Side-chain swaps in a minibinder against a PadR-domain protein

The target was a bacterial transcription regulator PadR N-terminal domain-containing protein.

Target sequence: MANYLGEFEIIVLAALVRLGDDAYGVSINDEIESRTGRTSSVGALYTTLSRLSAKGYVRSRLGEATPQRGGRAKKYFEITSEGLASLEQSARVLHGMLGGIAGWPQKAPG

Starting sequence of the 65-residue minibinder: PRERVARVARRRRAELAQFARLQRSAATGVPDPENDGVILTPEQLVDFGRFIVDYYYDIFAEALQ

In silico complex, binder last:
């Protein structure tokens, strides 16, 4: 019963958890770059969010329209409870495989 | 600063090139390995275009704070 979260899907879902209710395109990419040093394209982010939404792991909402955005509402993304369960399962699997490797760091670097 | 803006502009140009490849794949039905073989529907193409526009709008709006 494989939970088909790819590596970048895990990274995106984790970013949504960390951002809470402040997750939109820019903040998501900024969080990923800050945490991983990994630069990702807007296209990669879009297609990943789209796949996660199709799986029921992500949903979106529109924020308030503001005059500064010419009446455009900012689109926010949230992890669903199903997405959180899938992320937690993937994290447990990875932790189990990575734990106890001799000579390997026991914590993520800095 | 000007370097961040230049970096963002280069990124935007690359993203528009990627979008054009997705448009070609959608129009021809031919998967493109550079896009992981993704073929978008017309509705998805519009949605992706909007996502790109909103992303760069937010980048520049935030840079003006």
């Amino acid at each position: 019963m494989a939970n088909y979260l790819g590596e970048f899907e895990i990274i995106v879902l984790a970013a949504l958890v960390r951002l809470g209710d402040d997750a939109y395109g820019v903040s998501i990419n900024d969080e990923i770059e800050s945490r991983t040093g990994r630069t990702s394209s807007v296209g990669a982010l879009y297609t990943t969010l789209s796949r996660l939404s199709a799986k029921g792991y992500v949903r979106s909402r529109l924020g308030e329209a503001t005059p500064q955005r010419g009446g455009r509402a900012k689109k926010y993304f949230e992890i669903t409870s199903e997405g959180l369960a899938s992320l937690e399962q993937s994290a447990r699997v990875l932790h189990g495989m990575l734990g106890g490797i001799a000579g390997w760091p026991q914590k993520a670097p800095g | 600063p000007r370097e961040r803006v230049a970096r963002v502009a280069r990124r935007r140009r690359a993203e528009l090139a990627q979008f054009a490849r997705l448009q070609r794949s959608a129009a021809t039905g031919v998967p493109d390995p550079e896009n992981d073989g993704v073929i978008l529907t017309p509705e998805q193409l519009v949605d992706f275009g909007r996502f790109i526009v909103d992303y760069y709008y937010d980048i520049f709006a935030e840079a003006l704070q």

Every structure and every effect on binding described here was predicted by computation rather than measured.

1. If D58T was made, the binder was predicted to hold the target about equally well. Asp58, on the binder's second helix, had rested against target Tyr24 and formed a salt bridge with target Arg69. Threonine kept the Tyr24 contact, reached target Val26 and hydrogen-bonded to Arg69, while binder Asp54 moved its salt bridge from target Arg72 to Arg69. These adjustments may have offset the lost charge. The starting design remained the parent sequence, the best so far and the basis for the next swap.

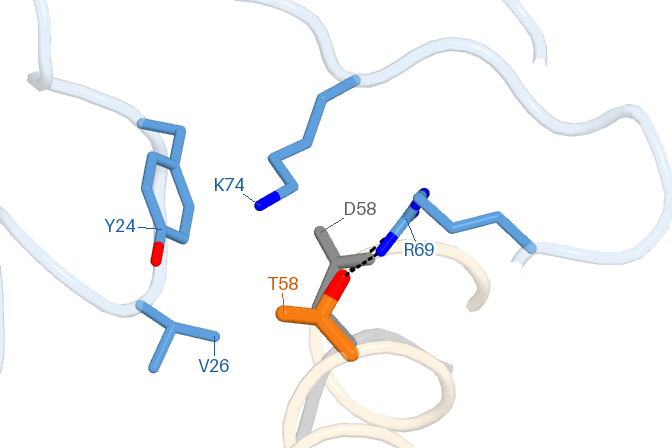
D58T, with the old side chain in gray, the new one in orange and target Tyr24, Val26, Arg69 and Lys74 in blue. Each close-up shows one of several predicted models, with close polar atoms joined by dashes; the text goes by what most predictions agree on, which may be fewer bonds.

2. Y56W gave a binder modelled as roughly on par with the parent sequence. Tyr56, on the second helix, had touched target Val42, whereas tryptophan found no steady partner on the target. The neighboring binder Tyr57 gained a contact with target Arg72. Direct packing from position 56 therefore seemed dispensable, at least with another aromatic residue in place. The swap was not kept.

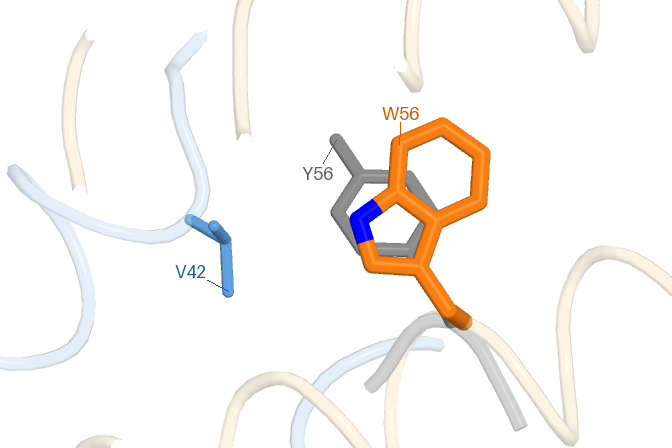
Y56W beside target Val42.

3. Were the binder to take on Y55K, the predicted result would be a large loss of binding. Tyr55, on the second helix, had lain against target Gly25, Val26, Asn29 and Val42 and hydrogen-bonded to Asn29. The lysine variant could not be placed reliably on the target, so its contacts were unknown. A flexible, charged chain was probably a poor substitute for a broad ring with a polar tip. Tyr55 stayed.

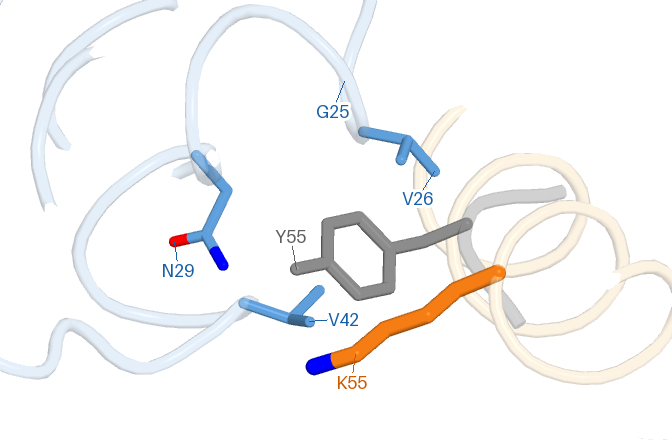
Y55K with target Gly25, Val26, Asn29 and Val42.

4. There was reason to expect that E15D made binding stronger. Glu15, on the binder's first helix, had touched target Ser41 and Val42 and hydrogen-bonded to the backbone of Val42 and Gly43. In this round's model, aspartate retained only the Val42 contact, so the contacts did not explain the gain. The same charge on a side chain one carbon shorter may simply have fitted more easily against this target helix. E15D entered the parent sequence.

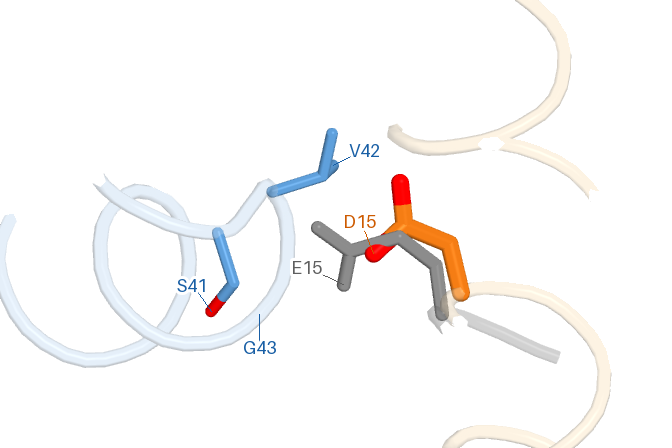
E15D near target Ser41, Val42 and Gly43.

5. Judged against the parent sequence, I59A conferred improved predicted binding. Ile59, on the second helix, had packed against target Val26, which alanine only grazed. Binder Glu62 also came near the like charge of target Asp30. Neither change would ordinarily help, but removing a branched side chain may have relieved crowding, and alanine generally favors a helix more than isoleucine does. I59A was carried forward alongside E15D.

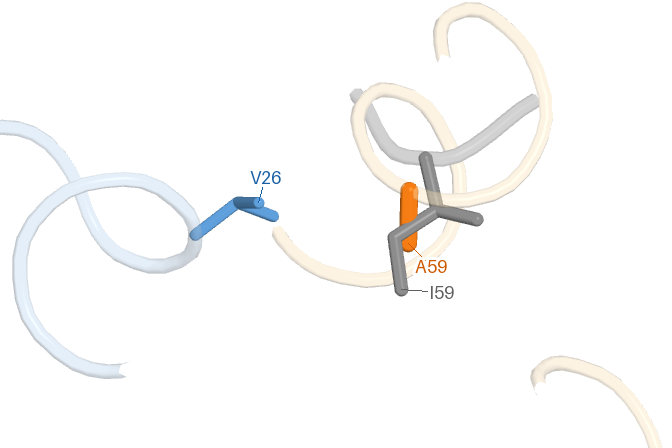
I59A next to target Val26.

6. If R11Y was made, the binder was expected to bind less well. Arg11, on the first helix, had formed a salt bridge with Glu33 on a target helix, while tyrosine made no lasting contact with the target. A long, positive side chain suited that acidic partner, and a neutral ring apparently offered nothing in exchange. The parent sequence kept Arg11.

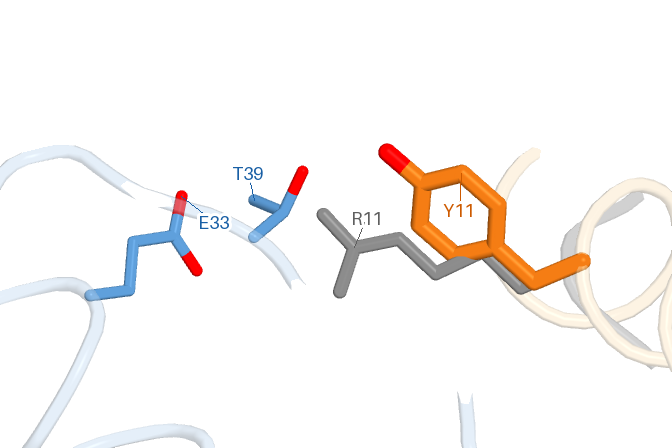
R11Y with target Glu33 and Thr39.

7. D54Y gave a binder predicted to be looser than the parent sequence. Asp54, on the second helix, had paired with Arg72 in a target loop. Tyrosine instead lay against target Leu62 and Lys75, and binder Tyr57 gained a hydrogen bond to the backbone of target Arg69. The new contacts seemed to be worth less than a negative charge beside this arginine-bearing loop, and the swap was dropped.

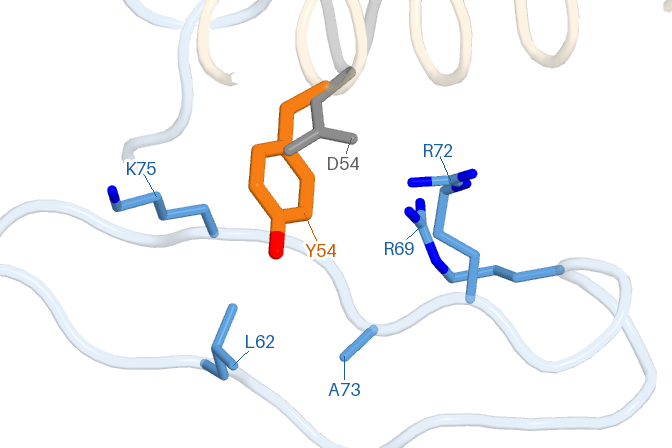
D54Y among target Leu62, Arg69, Arg72, Ala73 and Lys75.

8. Had the binder adopted E62W, the computed result would have been a loss of binding. Glu62, late in the second helix, had both touched and hydrogen-bonded to target Tyr24, although it sat near target Asp30. Tryptophan removed that possible repulsion but did not settle against the target. The interaction with Tyr24 presumably mattered more than the unfavorable charge, and Glu62 was retained.

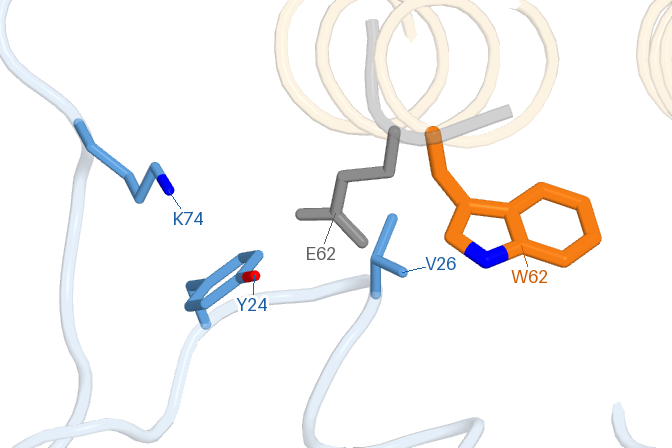
E62W with target Tyr24, Val26 and Lys74.

9. There were grounds to expect weaker binding from Y56I. Isoleucine lost the contact that binder Tyr56 had made with target Val42. Binder Asp15 also lost a hydrogen bond to the Val42 backbone, present in the parent sequence by this stage, while binder Gln18 gained one to the backbone of target Gly43. Tryptophan had given up the same Val42 packing without a predicted penalty, so that loss alone was an unlikely cause. An aromatic residue here may have helped hold the binder's helices in position. Tyr56 stayed.

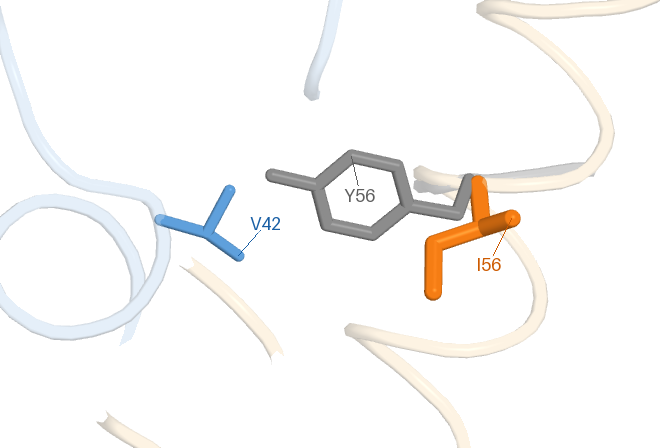
Y56I beside target Val42.

10. Compared with the parent sequence, D58V conferred no clear change in modelled binding. Valine gave up the salt bridge from binder Asp58 to target Arg69, kept the contact with target Tyr24 and added packing against target Val26 and Lys74. Nearby, binder Tyr55 lost its packing against target Asn29. As with threonine, the gains and losses appeared to balance, and the swap was set aside.

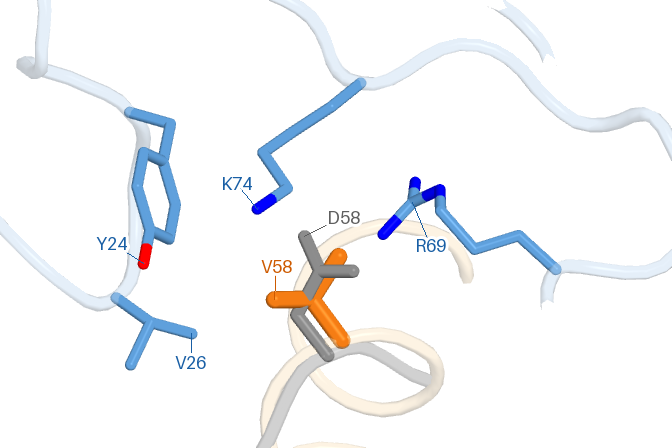
D58V among target Tyr24, Val26, Arg69 and Lys74.

11. If Y57E was introduced, the binder was predicted to bind about as well as before. Tyr57, on the second helix, had leaned against target Arg69, and glutamate replaced that contact with a salt bridge to target Arg72. Arginine can accept either a ring along its side chain or an acid at its tip, and this loop seemed to have little preference. The parent sequence was unchanged.

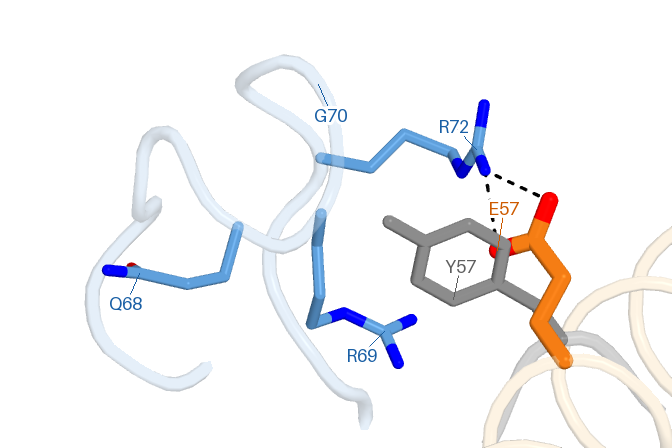
Y57E near target Gln68, Arg69, Gly70 and Arg72.

12. F48L gave a binder modelled as tighter than the parent sequence. Phe48, on the second helix, had contacted Val42, Gly43 and Tyr46 along a target helix. Leucine kept the Gly43 and Tyr46 contacts, and binder Ile52 now reached Val42. A smaller side chain that was still hydrophobic may have let the helices settle together more comfortably. F48L joined E15D and I59A in the parent sequence.

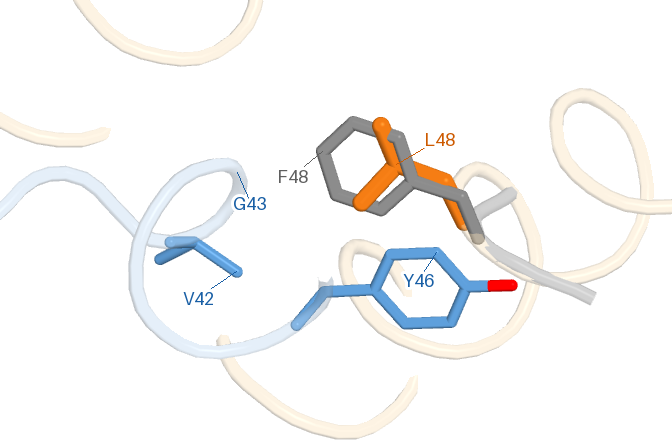
F48L with target Val42, Gly43 and Tyr46.

13. Were the binder to carry D15W, the result would be a large loss of predicted binding. Binder Asp15 had touched target Ser41 and Val42 and hydrogen-bonded to the Val42 backbone. Tryptophan lay against Val42 and Gly43 without that bond. In addition, binder Gln18 lost its hydrogen bond to Ser41, and binder Leu48 parted from Gly43. The bulky ring probably pushed neighboring parts of the interface apart, and the swap was rejected.

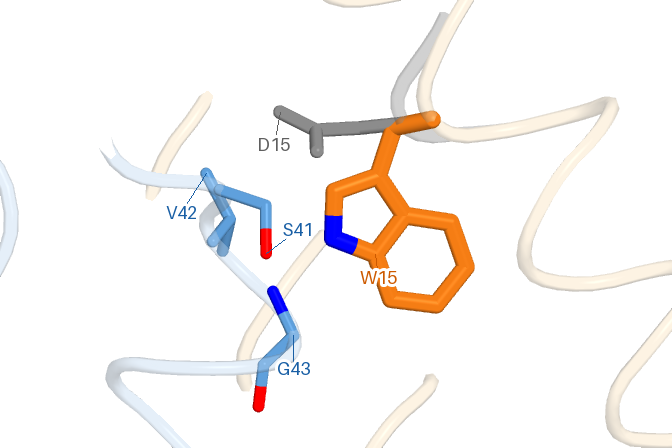
D15W near target Ser41, Val42 and Gly43.

14. There was reason to expect that Y57F made binding neither stronger nor weaker. In the current parent sequence, binder Tyr57 rested on target Arg69 and hydrogen-bonded to the backbone of target Gln68. Phenylalanine, which lacks only the hydroxyl group, preserved the packing and lost the bond. This round suggested that the bond contributed little, and Tyr57 was left in place.

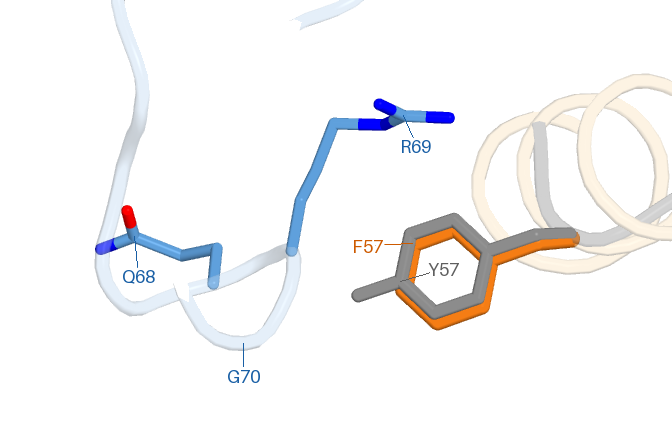
Y57F beside target Gln68, Arg69 and Gly70.

15. Judged against the parent sequence, Y57T left computed binding about the same. Threonine had no persistent contact with the target, losing both the bond to target Gln68 and the packing against target Arg69. Taken with the glutamate and phenylalanine variants, this implied that binder position 57 added little to the interface, even when it touched the target. The swap was not carried forward.

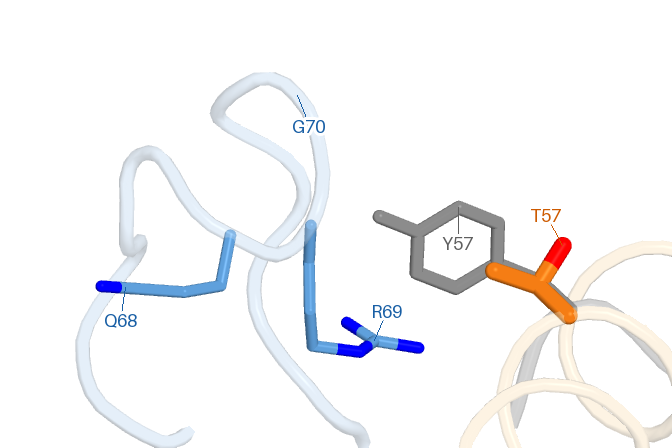
Y57T with target Gln68, Arg69 and Gly70.

16. If D15E was made, restoring the starting residue, the binder was predicted to bind far less well. Glutamate kept aspartate's contacts and added a hydrogen bond to the backbone of target Gly43, and binder Asp54 gained a salt bridge with target Arg69. Yet binder Gln18 lost its bond to target Ser41 and binder Leu48 lost its contact with Gly43, just as with tryptophan. The longer side chain apparently disturbed its neighbors. The penalty exceeded the gain in round 4, perhaps because the intervening swaps had left less room. Asp15 stayed.

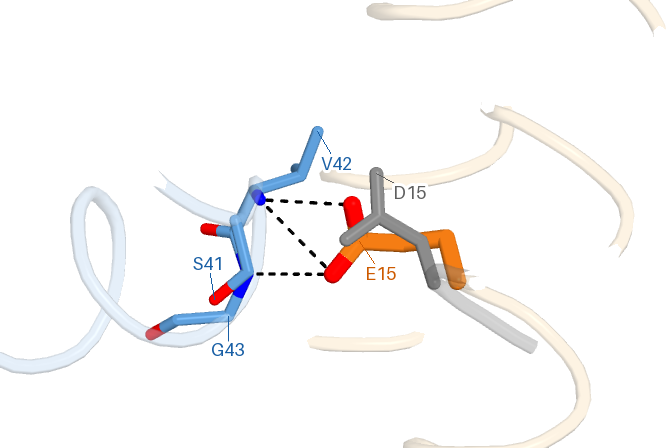
D15E next to target Ser41, Val42 and Gly43.

17. D15Y gave a binder expected to be much looser than the parent sequence. Tyrosine touched only target Gly43, giving up aspartate's contacts with target Ser41 and Val42. Binder Gln18 and Leu48 lost the same interactions as in the previous round, and binder Ile52 also came away from Val42. Every larger residue tried at position 15 had fared worse than aspartate, whether charged or aromatic, which pointed to limited space. The swap was discarded.

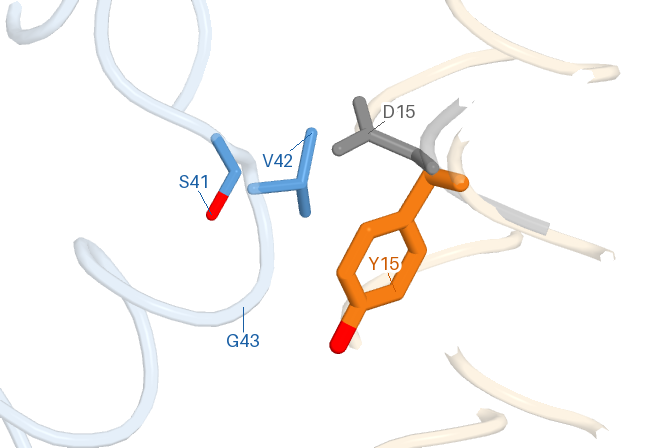
D15Y with target Ser41, Val42 and Gly43.

18. Had the binder taken on D58A, predicted binding would have been essentially unchanged. Binder Asp58 had formed a salt bridge with target Arg69, whereas alanine merely brushed target Val26 and Arg69. Binder Tyr57 also lost its bond to the backbone of target Gln68. Since alanine offered little in compensation, the simplest reading of all the swaps at position 58 was that its salt bridge was dispensable. The parent sequence stood.

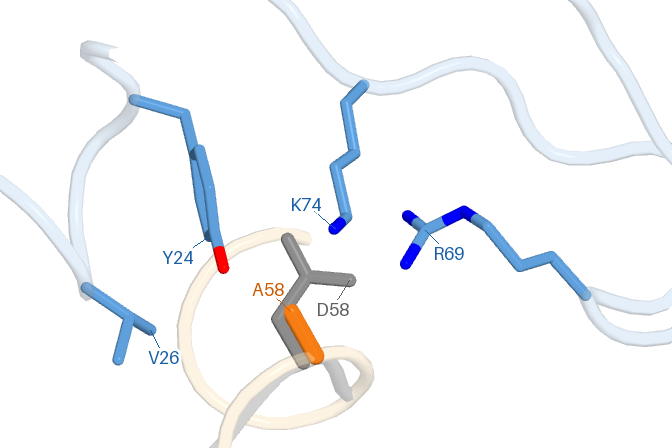
D58A among target Tyr24, Val26, Arg69 and Lys74.

The best design overall was E15D/F48L/I59A. It had a confidently modelled interface and was predicted to bind far better than the starting design.

Final sequence: PRERVARVARRRRADLAQFARLQRSAATGVPDPENDGVILTPEQLVDLGRFIVDYYYDAFAEALQ

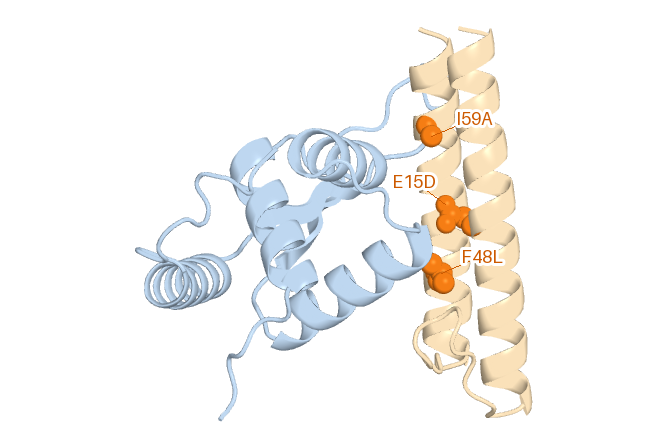
The whole final complex, with the target in pale blue, the binder in pale orange and the side chains of E15D/F48L/I59A as orange spheres.

The predictions favored a binder that fitted closely around target Ser41, Val42, Gly43 and Tyr46. On the binder's first helix, this meant a short acidic residue, Asp15, with Gln18 hydrogen-bonding nearby. On the second, it meant leucine over phenylalanine at 48, alanine over isoleucine at 59, an aromatic residue at 56, and Tyr55 spanning target Gly25, Val26, Asn29 and Val42. Binder Asp47, Phe51 and Ile52 also lined the interface, with Phe51 against a broad hydrophobic patch, but none was swapped, so their preferences remained untested.

Around that center, the predictions favored matched polar partners: binder Arg11 with target Glu33, binder Asp54 with target Arg72, and binder Glu62 with target Tyr24. Binder positions 57 and 58 tolerated every replacement tried. The changes to avoid, on this computed evidence, were large aromatic residues in place of those polar partners, isoleucine at 56 and, above all, lysine at 55 or a side chain larger than aspartate at 15.